Substitutions in an antibody against GlpE

The target was GlpE, a bacterial thiosulfate sulfurtransferase. Its site combined loops with neighboring helices, offering both polar groups and hydrophobic surface.

Target sequence: MSTFKHLSVDQAQQLLQDDNCQIVDIRDQQSYSLNHIEGATHLHNENVAGFVDAADKNAPLIVYCYHGNSSQGAAQYFANQGFAEVYSMDGGFEQWRQLYPSVSDN

Starting antibody Fv: VH: EVQLQQSGAELVKPGASVKLSCTASGFIFIFYIIHWVKQRPEQGLEWIGRIFPYSGDTKYDPKFQGKATITADTSSNSAYLQLSSLTSEDTAVYYCSRSYDDVYLKYWGQGTLVTVSA VL: DIQMTQSPSSLSASLGGKVTITCKASQDIRNYLAWYQHKPGKGPRLLIHYASYLEPGIPSRFSGSGSGRDYSFSISNLEPEDIATYYCLQYYSLSTFGGGTKLEIK

Computed backbone of the complex, before any changes:
């Protein structure tokens, strides 16, 4: 029985203080490049399988999208792939950027 | 870029079935809801239903229950619309669309014309 | 299920003029309403979401307003490229299009 948990933006910021915490961004490439949470891996069709294969499935995983809706289904996917501790961040990147720092590839 | 590439036009006979495809790129297919929309010139746009590709979970407008079946194949990043027991009322252009963060329809395919003719 | 009544079904207007299209929902849809432009041979184009939020790249002569059950969409300073059919879509519960408004320029 594997399922994901909800995580607020504040709780996500606190959890990311753990060096072991993983974070993934499932938004489109342009959104990620423009602005994203520092340390987030951008997932896309070409790397999602490789990420699942290589990841430490016992480490916490935070999944975020634009507003926290699509990340819930994605978080359930990762839970079903054997990740023991998966979170969907409520409010998504749009809420994160109002409260906390972010980085750009540009 | 988000792209939805739809299959080609279909000419089919009344009473038959047809299966239309929508192949996605530029996003992680299994994480985003795919919608299907019917367009007839005099009837406008009609929402048919949606699927969440990872779970296969579907929802339909009541007018299309029994008429439309939406499926997805995650190995090919494709969603499908099957229309059964075709009549002249099914002659239309059919669009697939992807929601923005599981809310409103933002990204659209080019449409597939289905013509039902004796 | 939620029904959408869109008015008028057709409009004829002059270049440079202004038109207004309305949609009425059968229940409160809490601003979960989008407006689309549809031209033959192309997929629908999203103009406005959440009743009033203009999509990036859409000219400011398009606007939306309303709340509850009653929503309006306007195009000012009409241009030849605005010849199209316009639709509202509620996305509060499932999705329902309005009946459409065909705009012609005379």
């Amino acid at each position: 029985m594997s399922t994901f948990k909800h995580l607020s933006v504040d709780q996500a910021q606190q959890l990311l203080q753990d060096d072991n915490c993983q974070i993934v961004d499932i938004r489109d490439q342009q959104s990620y490049s423009l602005n994203h949470i520092e340390g987030a891996t951008h997932l896309h069709n070409e790397n999602v399988a490789g990420f699942v294969d290589a990841a430490d499935k016992n480490a916490p995983l935070i999944v975020y999208c634009y507003h926290g809706n699509s990340s819930q289904g994605a978080a359930q996917y990762f839970a079903n792939q054997g990740f023991a501790e998966v979170y969907s961040m409520d409010g998504g990147f749009e809420q994160w950027r109002q409260l906390y720092p972010s980085v750009s590839d540009n | 870029e988000v792209q939805l590439q739809q299959s080609g036009a279909e000419l089919v006979k009344p009473g038959a079935s047809v299966k239309l495809s929508c192949t996605a790129s530029g996003f992680i297919f299994i994480f985003y809801i795919i919608h299907w929309v019917k367009q007839r010139p005099e009837q406008g746009l009609e929402w048919i239903g949606r699927i969440f590709p990872y779970s296969g979970d579907t929802k339909y407008d009541p007018k299309f229950q029994g008429k439309a079946t939406i499926t997805a194949d995650t190995s090919s990043n494709s969603a499908y619309l099957q229309l059964s027991s075709l009549t002249s009322e099914d002659t239309a252009v059919y669009y697939c669309s992807r929601s923005y963060d599981d809310v409103y329809l933002k990204y659209w395919g080019q449409g597939t014309l289905v013509t039902v003719s004796a | 299920d939620i029904q959408m009544t869109q008015s008028p079904s057709s409009l004829s207007a002059s270049l440079g003029g202004k038109v207004t299209i309305t949609c009425k929902a059968s229940q409160d849809i809490r601003n979960y309403l989008a407006w689309y432009q549809h031209k033959p041979g192309k997929g629908p184009r999203l103009l406005i979401h959440y009743a009033s939020y203009l999509e990036p790249g859409i000219p400011s002569r398009f606007s939306g307003s309303g709340s509850g059950r009653d929503y309006s969409f306007s195009i000012s300073n009409l241009e030849p490229e605005d010849i199209a059919t316009y639709y509202c879509l509620q996305y509060y519960s499932l999705s329902t299009f309005g009946g459409g408004t065909k705009l012609e320029i005379k």

Numbering is sequential along each chain. Antibody residues are marked VH, since VL lay outside the starting interface, and unmarked residues belong to GlpE. Every structure and every gain, loss or tie described here was computed rather than measured.

Round 1 combined VH F31V, R98M and D101S. VH F31 had packed against I26, A74, Y77 and F78, VH R98 had grazed Y66, and VH D101 had hydrogen-bonded to H67, N69 and S70. By the model, the variant was far less likely to bind. It had no reliable pose, perhaps because hydrophobic and polar anchors were lost together.

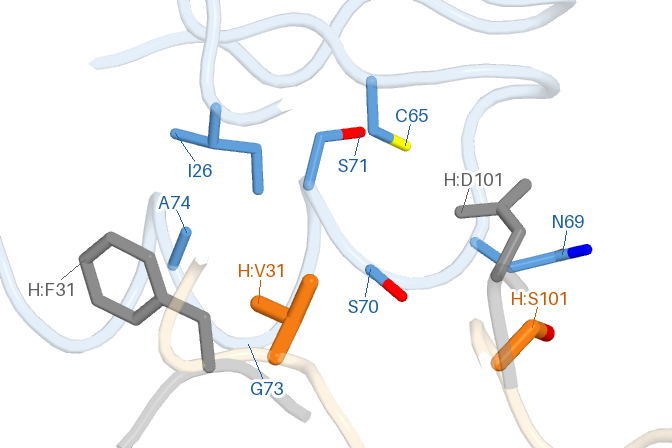
VH D101S and F31V overlaid on the earlier pose near I26, N69 and S70, with old side chains gray, new ones orange and target residues blue. Only one of the repeated predictions is pictured each time, with dashes for its possible hydrogen bonds; the text counts only contacts that most of the models share.

Round 2 tried VH I28L, where isoleucine had touched I26, L43 and H44. Predicted binding was essentially unchanged, and the starting design stayed. Leucine also reached N45 and V48, but either hydrophobic shape apparently suited this patch.

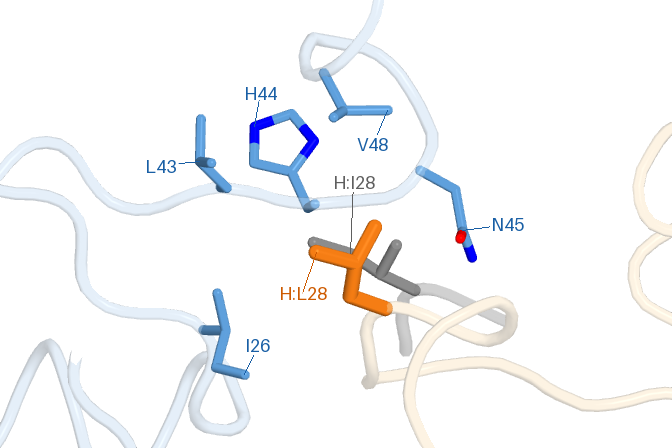
VH I28L beside I26, L43, H44, N45 and V48.

Round 3 made VH F31K, R98V and Y100S, replacing the ring against I26 and Y77, the arginine near Y66, and a tyrosine resting on Y66 and H67. The set was predicted to weaken binding greatly. No dependable pose emerged; placing lysine's charge on hydrophobic surface was one plausible cost.

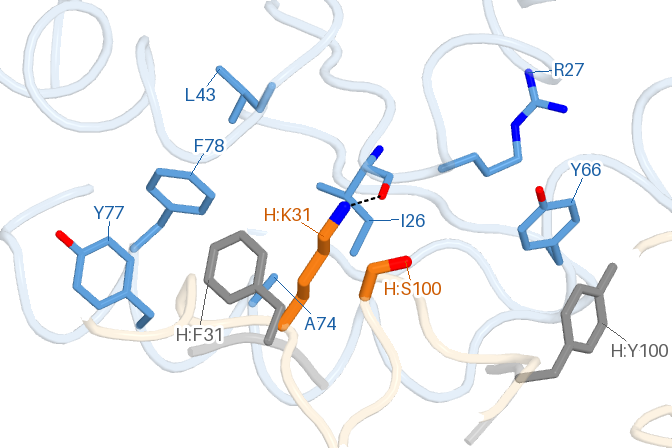
VH F31K and Y100S with I26, Y66, A74 and Y77.

In round 4, VH I30M replaced an isoleucine lying against Y77. This was predicted to strengthen binding and became the best design so far. Methionine kept that contact, while VH Y32 gained packing on Y66 and VH D102 a hydrogen bond to S70. The flexible side chain may have let the loops settle closer.

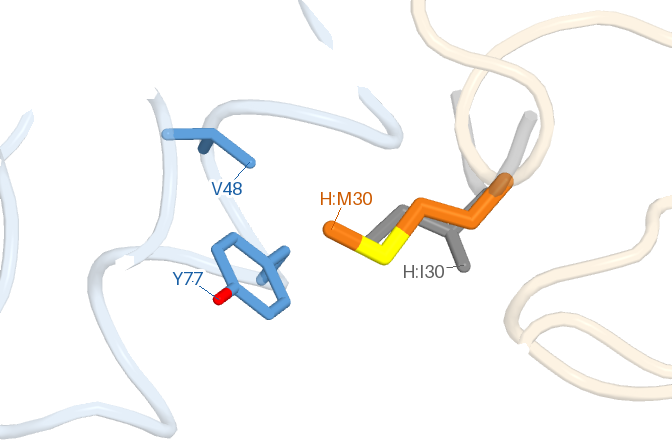
VH I30M near V48 and Y77.

Round 5 paired VH G26P, at a glycine skimming D28 and Q29, with VH Y54L, at a tyrosine that touched Y77 and hydrogen-bonded to N80. The model rated the pair much less likely to bind. Leucine retained Y77 but could not bond to N80, and proline, now brushing H44, may have constrained the loop.

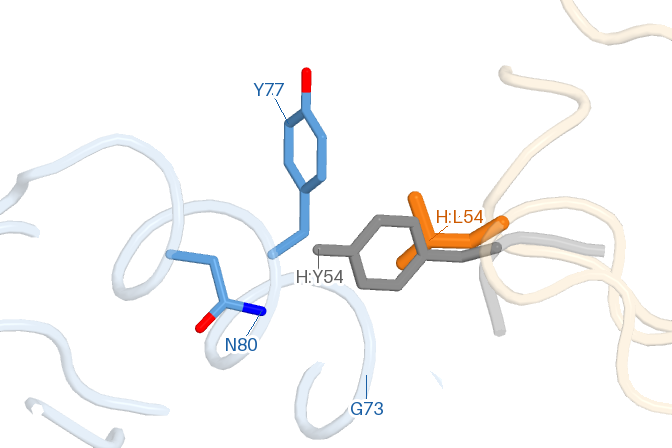
VH Y54L with G73, Y77 and N80.

Round 6 introduced VH R98V and D101N. The arginine had only brushed Y66, whereas the aspartate had hydrogen-bonded to the backbone from H67 through S70. Predicted binding weakened sharply. The pose moved, valine made no lasting contact, and asparagine merely grazed S70. A run of backbone NH groups probably suited a carboxylate better than a neutral amide.

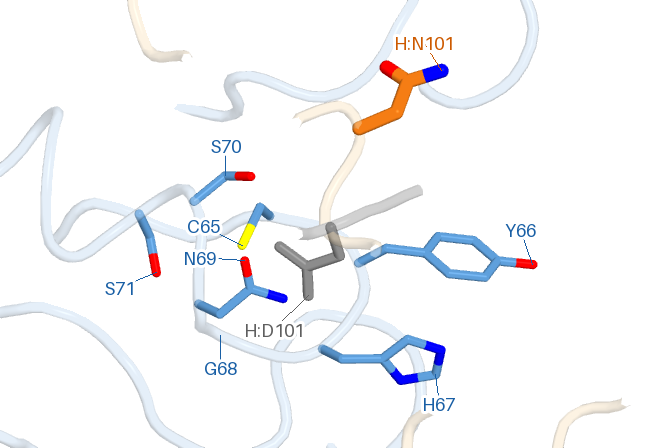
VH D101N beside the target segment from C65 to S71.

Round 7 brought together VH I28L, I33W and V103E. The first isoleucine had touched I26, L43 and H44, the second had no stable contact, and the valine had skimmed N69. The variant was more likely to bind, by the model, and all three were carried forward. Leucine again extended to N45 and V48, tryptophan made no steady contact, and glutamate hydrogen-bonded to H67. That bond may have helped, though its contribution was not isolated.

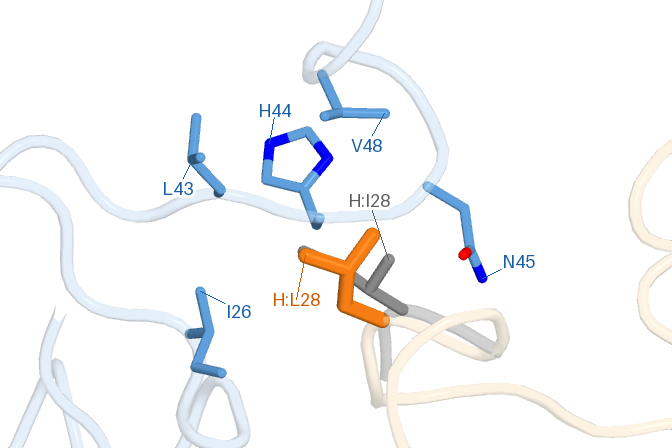
VH I28L among I26, L43, H44, N45 and V48.

Round 8 tested VH L28P and Y100A, where leucine had spanned I26, L43 to N45 and V48, and tyrosine had covered Y66 and H67. Together they were predicted to weaken binding severely. The antibody shifted, proline kept only I26, and alanine lost contact, suggesting that the shorter side chains left too much surface uncovered.

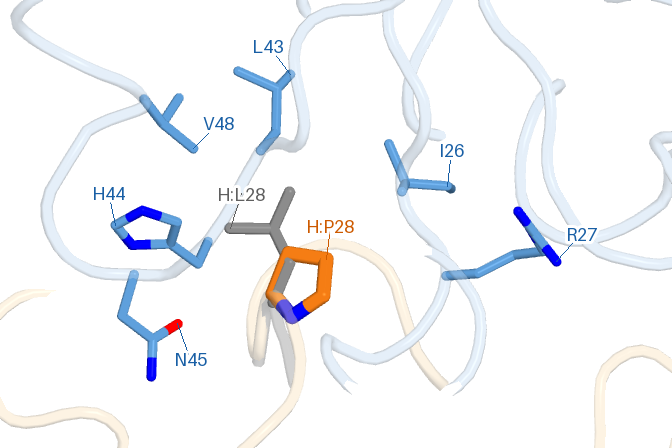
VH L28P with I26, L43, H44 and V48.

Round 9 combined VH G26D, at the glycine near D28 and Q29, with VH F31Y, at the ring against I26, A74 and Y77. Binding became far less likely, by the model. The pose was uncertain, but aspartate might have repelled D28, or the added hydroxyl might have fitted the hydrophobic patch poorly.

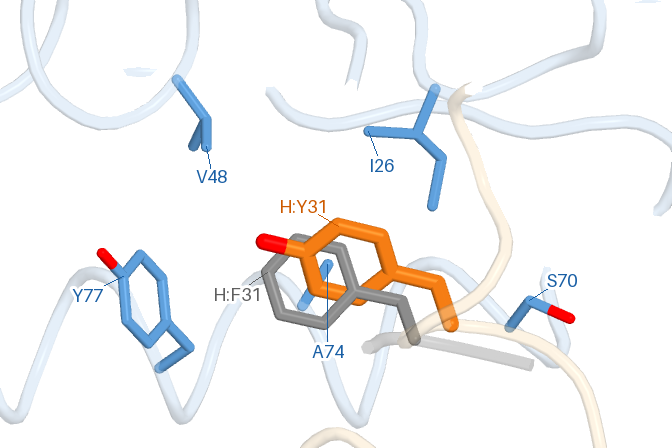
VH F31Y overlaid on the earlier pose near I26, A74 and Y77.

In round 10, VH F52S and R98H replaced a ring lying on G73 and an arginine by then hydrogen-bonded to Y66. A large weakening of binding was predicted. Neither new residue held contact, and the VH E103 bond to H67 disappeared. Both were probably too short to reach GlpE.

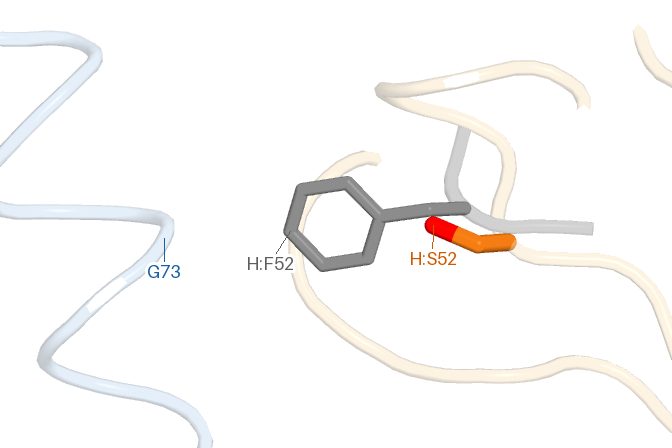
VH F52S near G73.

Round 11 made VH Y100R alone, at the tyrosine on Y66 and H67. The model found it about equally likely to bind, so it was not kept. Arginine retained Y66 and formed a salt bridge with E94, and VH R98 paired with D28. Lost packing on H67, and by VH V2 and Y32 elsewhere, may have offset these gains.

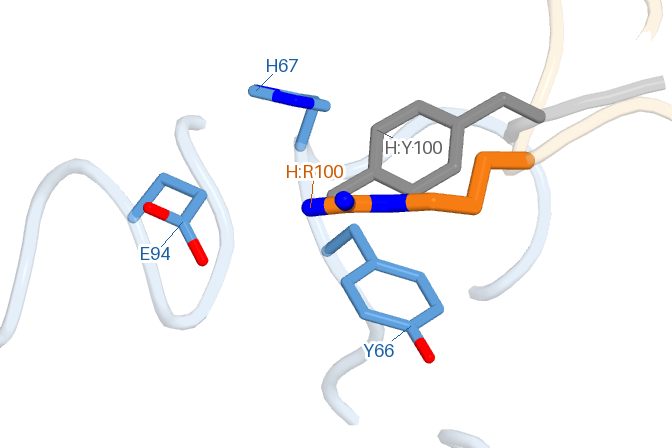
VH Y100R with Y66, H67 and E94.

Round 12 tried VH Y100N and D101N, altering that same tyrosine and the aspartate bonded along H67 to S70. The pair was predicted to weaken binding substantially. VH N100 hydrogen-bonded to Y66 and VH N101 to S70, but the aspartate's backbone network vanished, again suggesting that an amide was a poor stand-in.

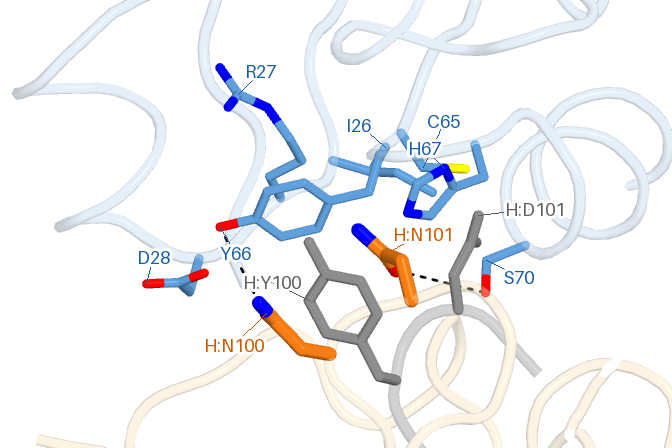
VH D101N and Y100N near C65, Y66, H67 and S70.

Round 13 joined VH Y100R, at the ring on Y66 and H67, with VH K106D, at a lysine without steady target contact. This variant was more likely to bind, by the model, and became the best design so far. Arginine packed against and hydrogen-bonded to Y66, while VH Y32 gained bonds to D28. Because VH Y100R alone had been neutral, VH K106D apparently mattered, alone or in combination. Its own contact did not explain why, since it sat near the like charge of D28.

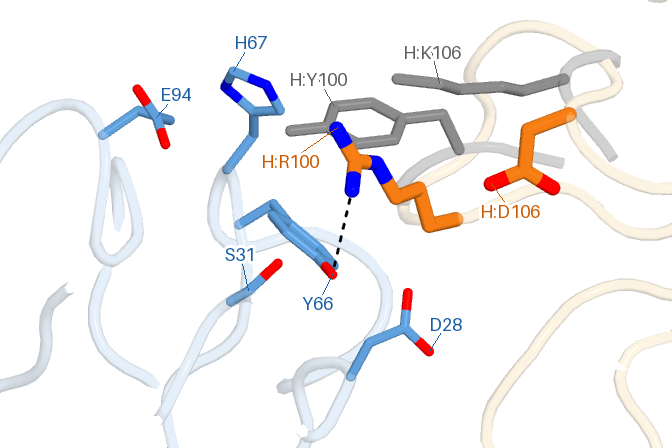
VH Y100R and K106D with D28, Y66, H67 and E94.

Round 14 made VH F31Y, Y32N and W33N. The phenylalanine had touched I26, A74 and Y77, the tyrosine had bonded to I26 and D28, and the tryptophan now rested on S70. The model judged binding much less likely. No credible pose was found, possibly because reshaping adjacent aromatic residues disrupted the loop's fit.

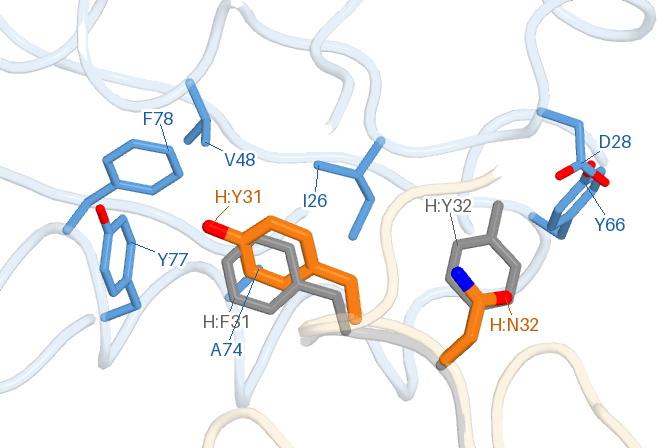
VH F31Y and Y32N overlaid on the earlier pose near I26, D28 and Y77.

Round 15 tested VH D101G, at the aspartate bonded along Y66 to S70. This single substitution was predicted to weaken binding drastically. Glycine kept only a backbone bond to S70, and VH Y32 lost its hold on D28, supporting the aspartate's role as an anchor.

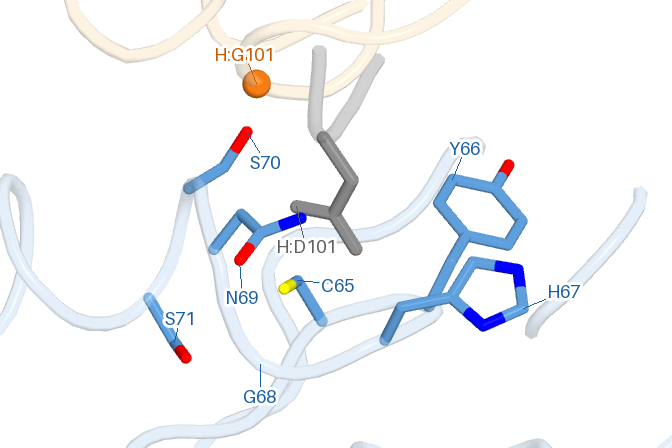
VH D101G beside the target segment from C65 to S71.

The best design overall came from round 13 and carried VH I28L, I30M, I33W, Y100R, V103E and K106D. By the model, it was far more likely to bind than the start, with a confidently predicted interface.

Final sequence: VH: EVQLQQSGAELVKPGASVKLSCTASGFLFMFYWIHWVKQRPEQGLEWIGRIFPYSGDTKYDPKFQGKATITADTSSNSAYLQLSSLTSEDTAVYYCSRSRDDEYLDYWGQGTLVTVSA VL: DIQMTQSPSSLSASLGGKVTITCKASQDIRNYLAWYQHKPGKGPRLLIHYASYLEPGIPSRFSGSGSGRDYSFSISNLEPEDIATYYCLQYYSLSTFGGGTKLEIK

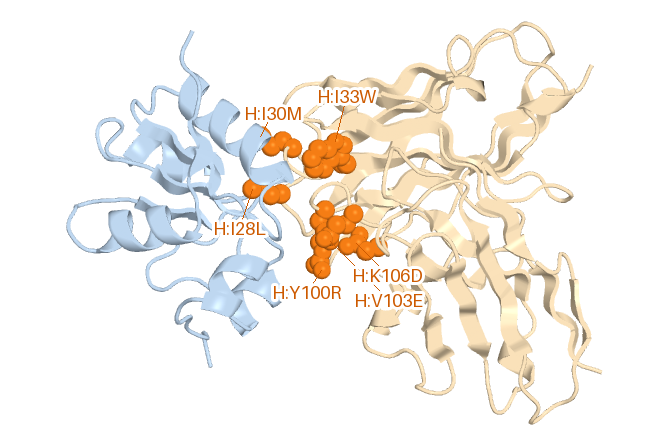
The whole final complex, with GlpE pale blue, the antibody pale orange and side chains differing from the start as orange spheres.

The predictions favored an aspartate at VH 101 facing the backbone of Y66 to S70, along with hydrophobic cover for I26, V48, A74 and Y77: leucine or isoleucine at VH 28, methionine at VH 30 and phenylalanine at VH 31. Around these, the favored design placed VH Y32 and R98 at D28, VH F52 on G73, VH Y54 at N80 and VH E103 at H67. Tyrosine or arginine at VH 100 suited Y66, with arginine faring best alongside VH D106.

The predictions argued most directly against removing the VH 101 carboxylate. Replacing VH F31 or R98, shrinking VH 52, 54 or 100, and putting proline at VH 26 or 28 also looked unfavorable, although each was tested only alongside other substitutions.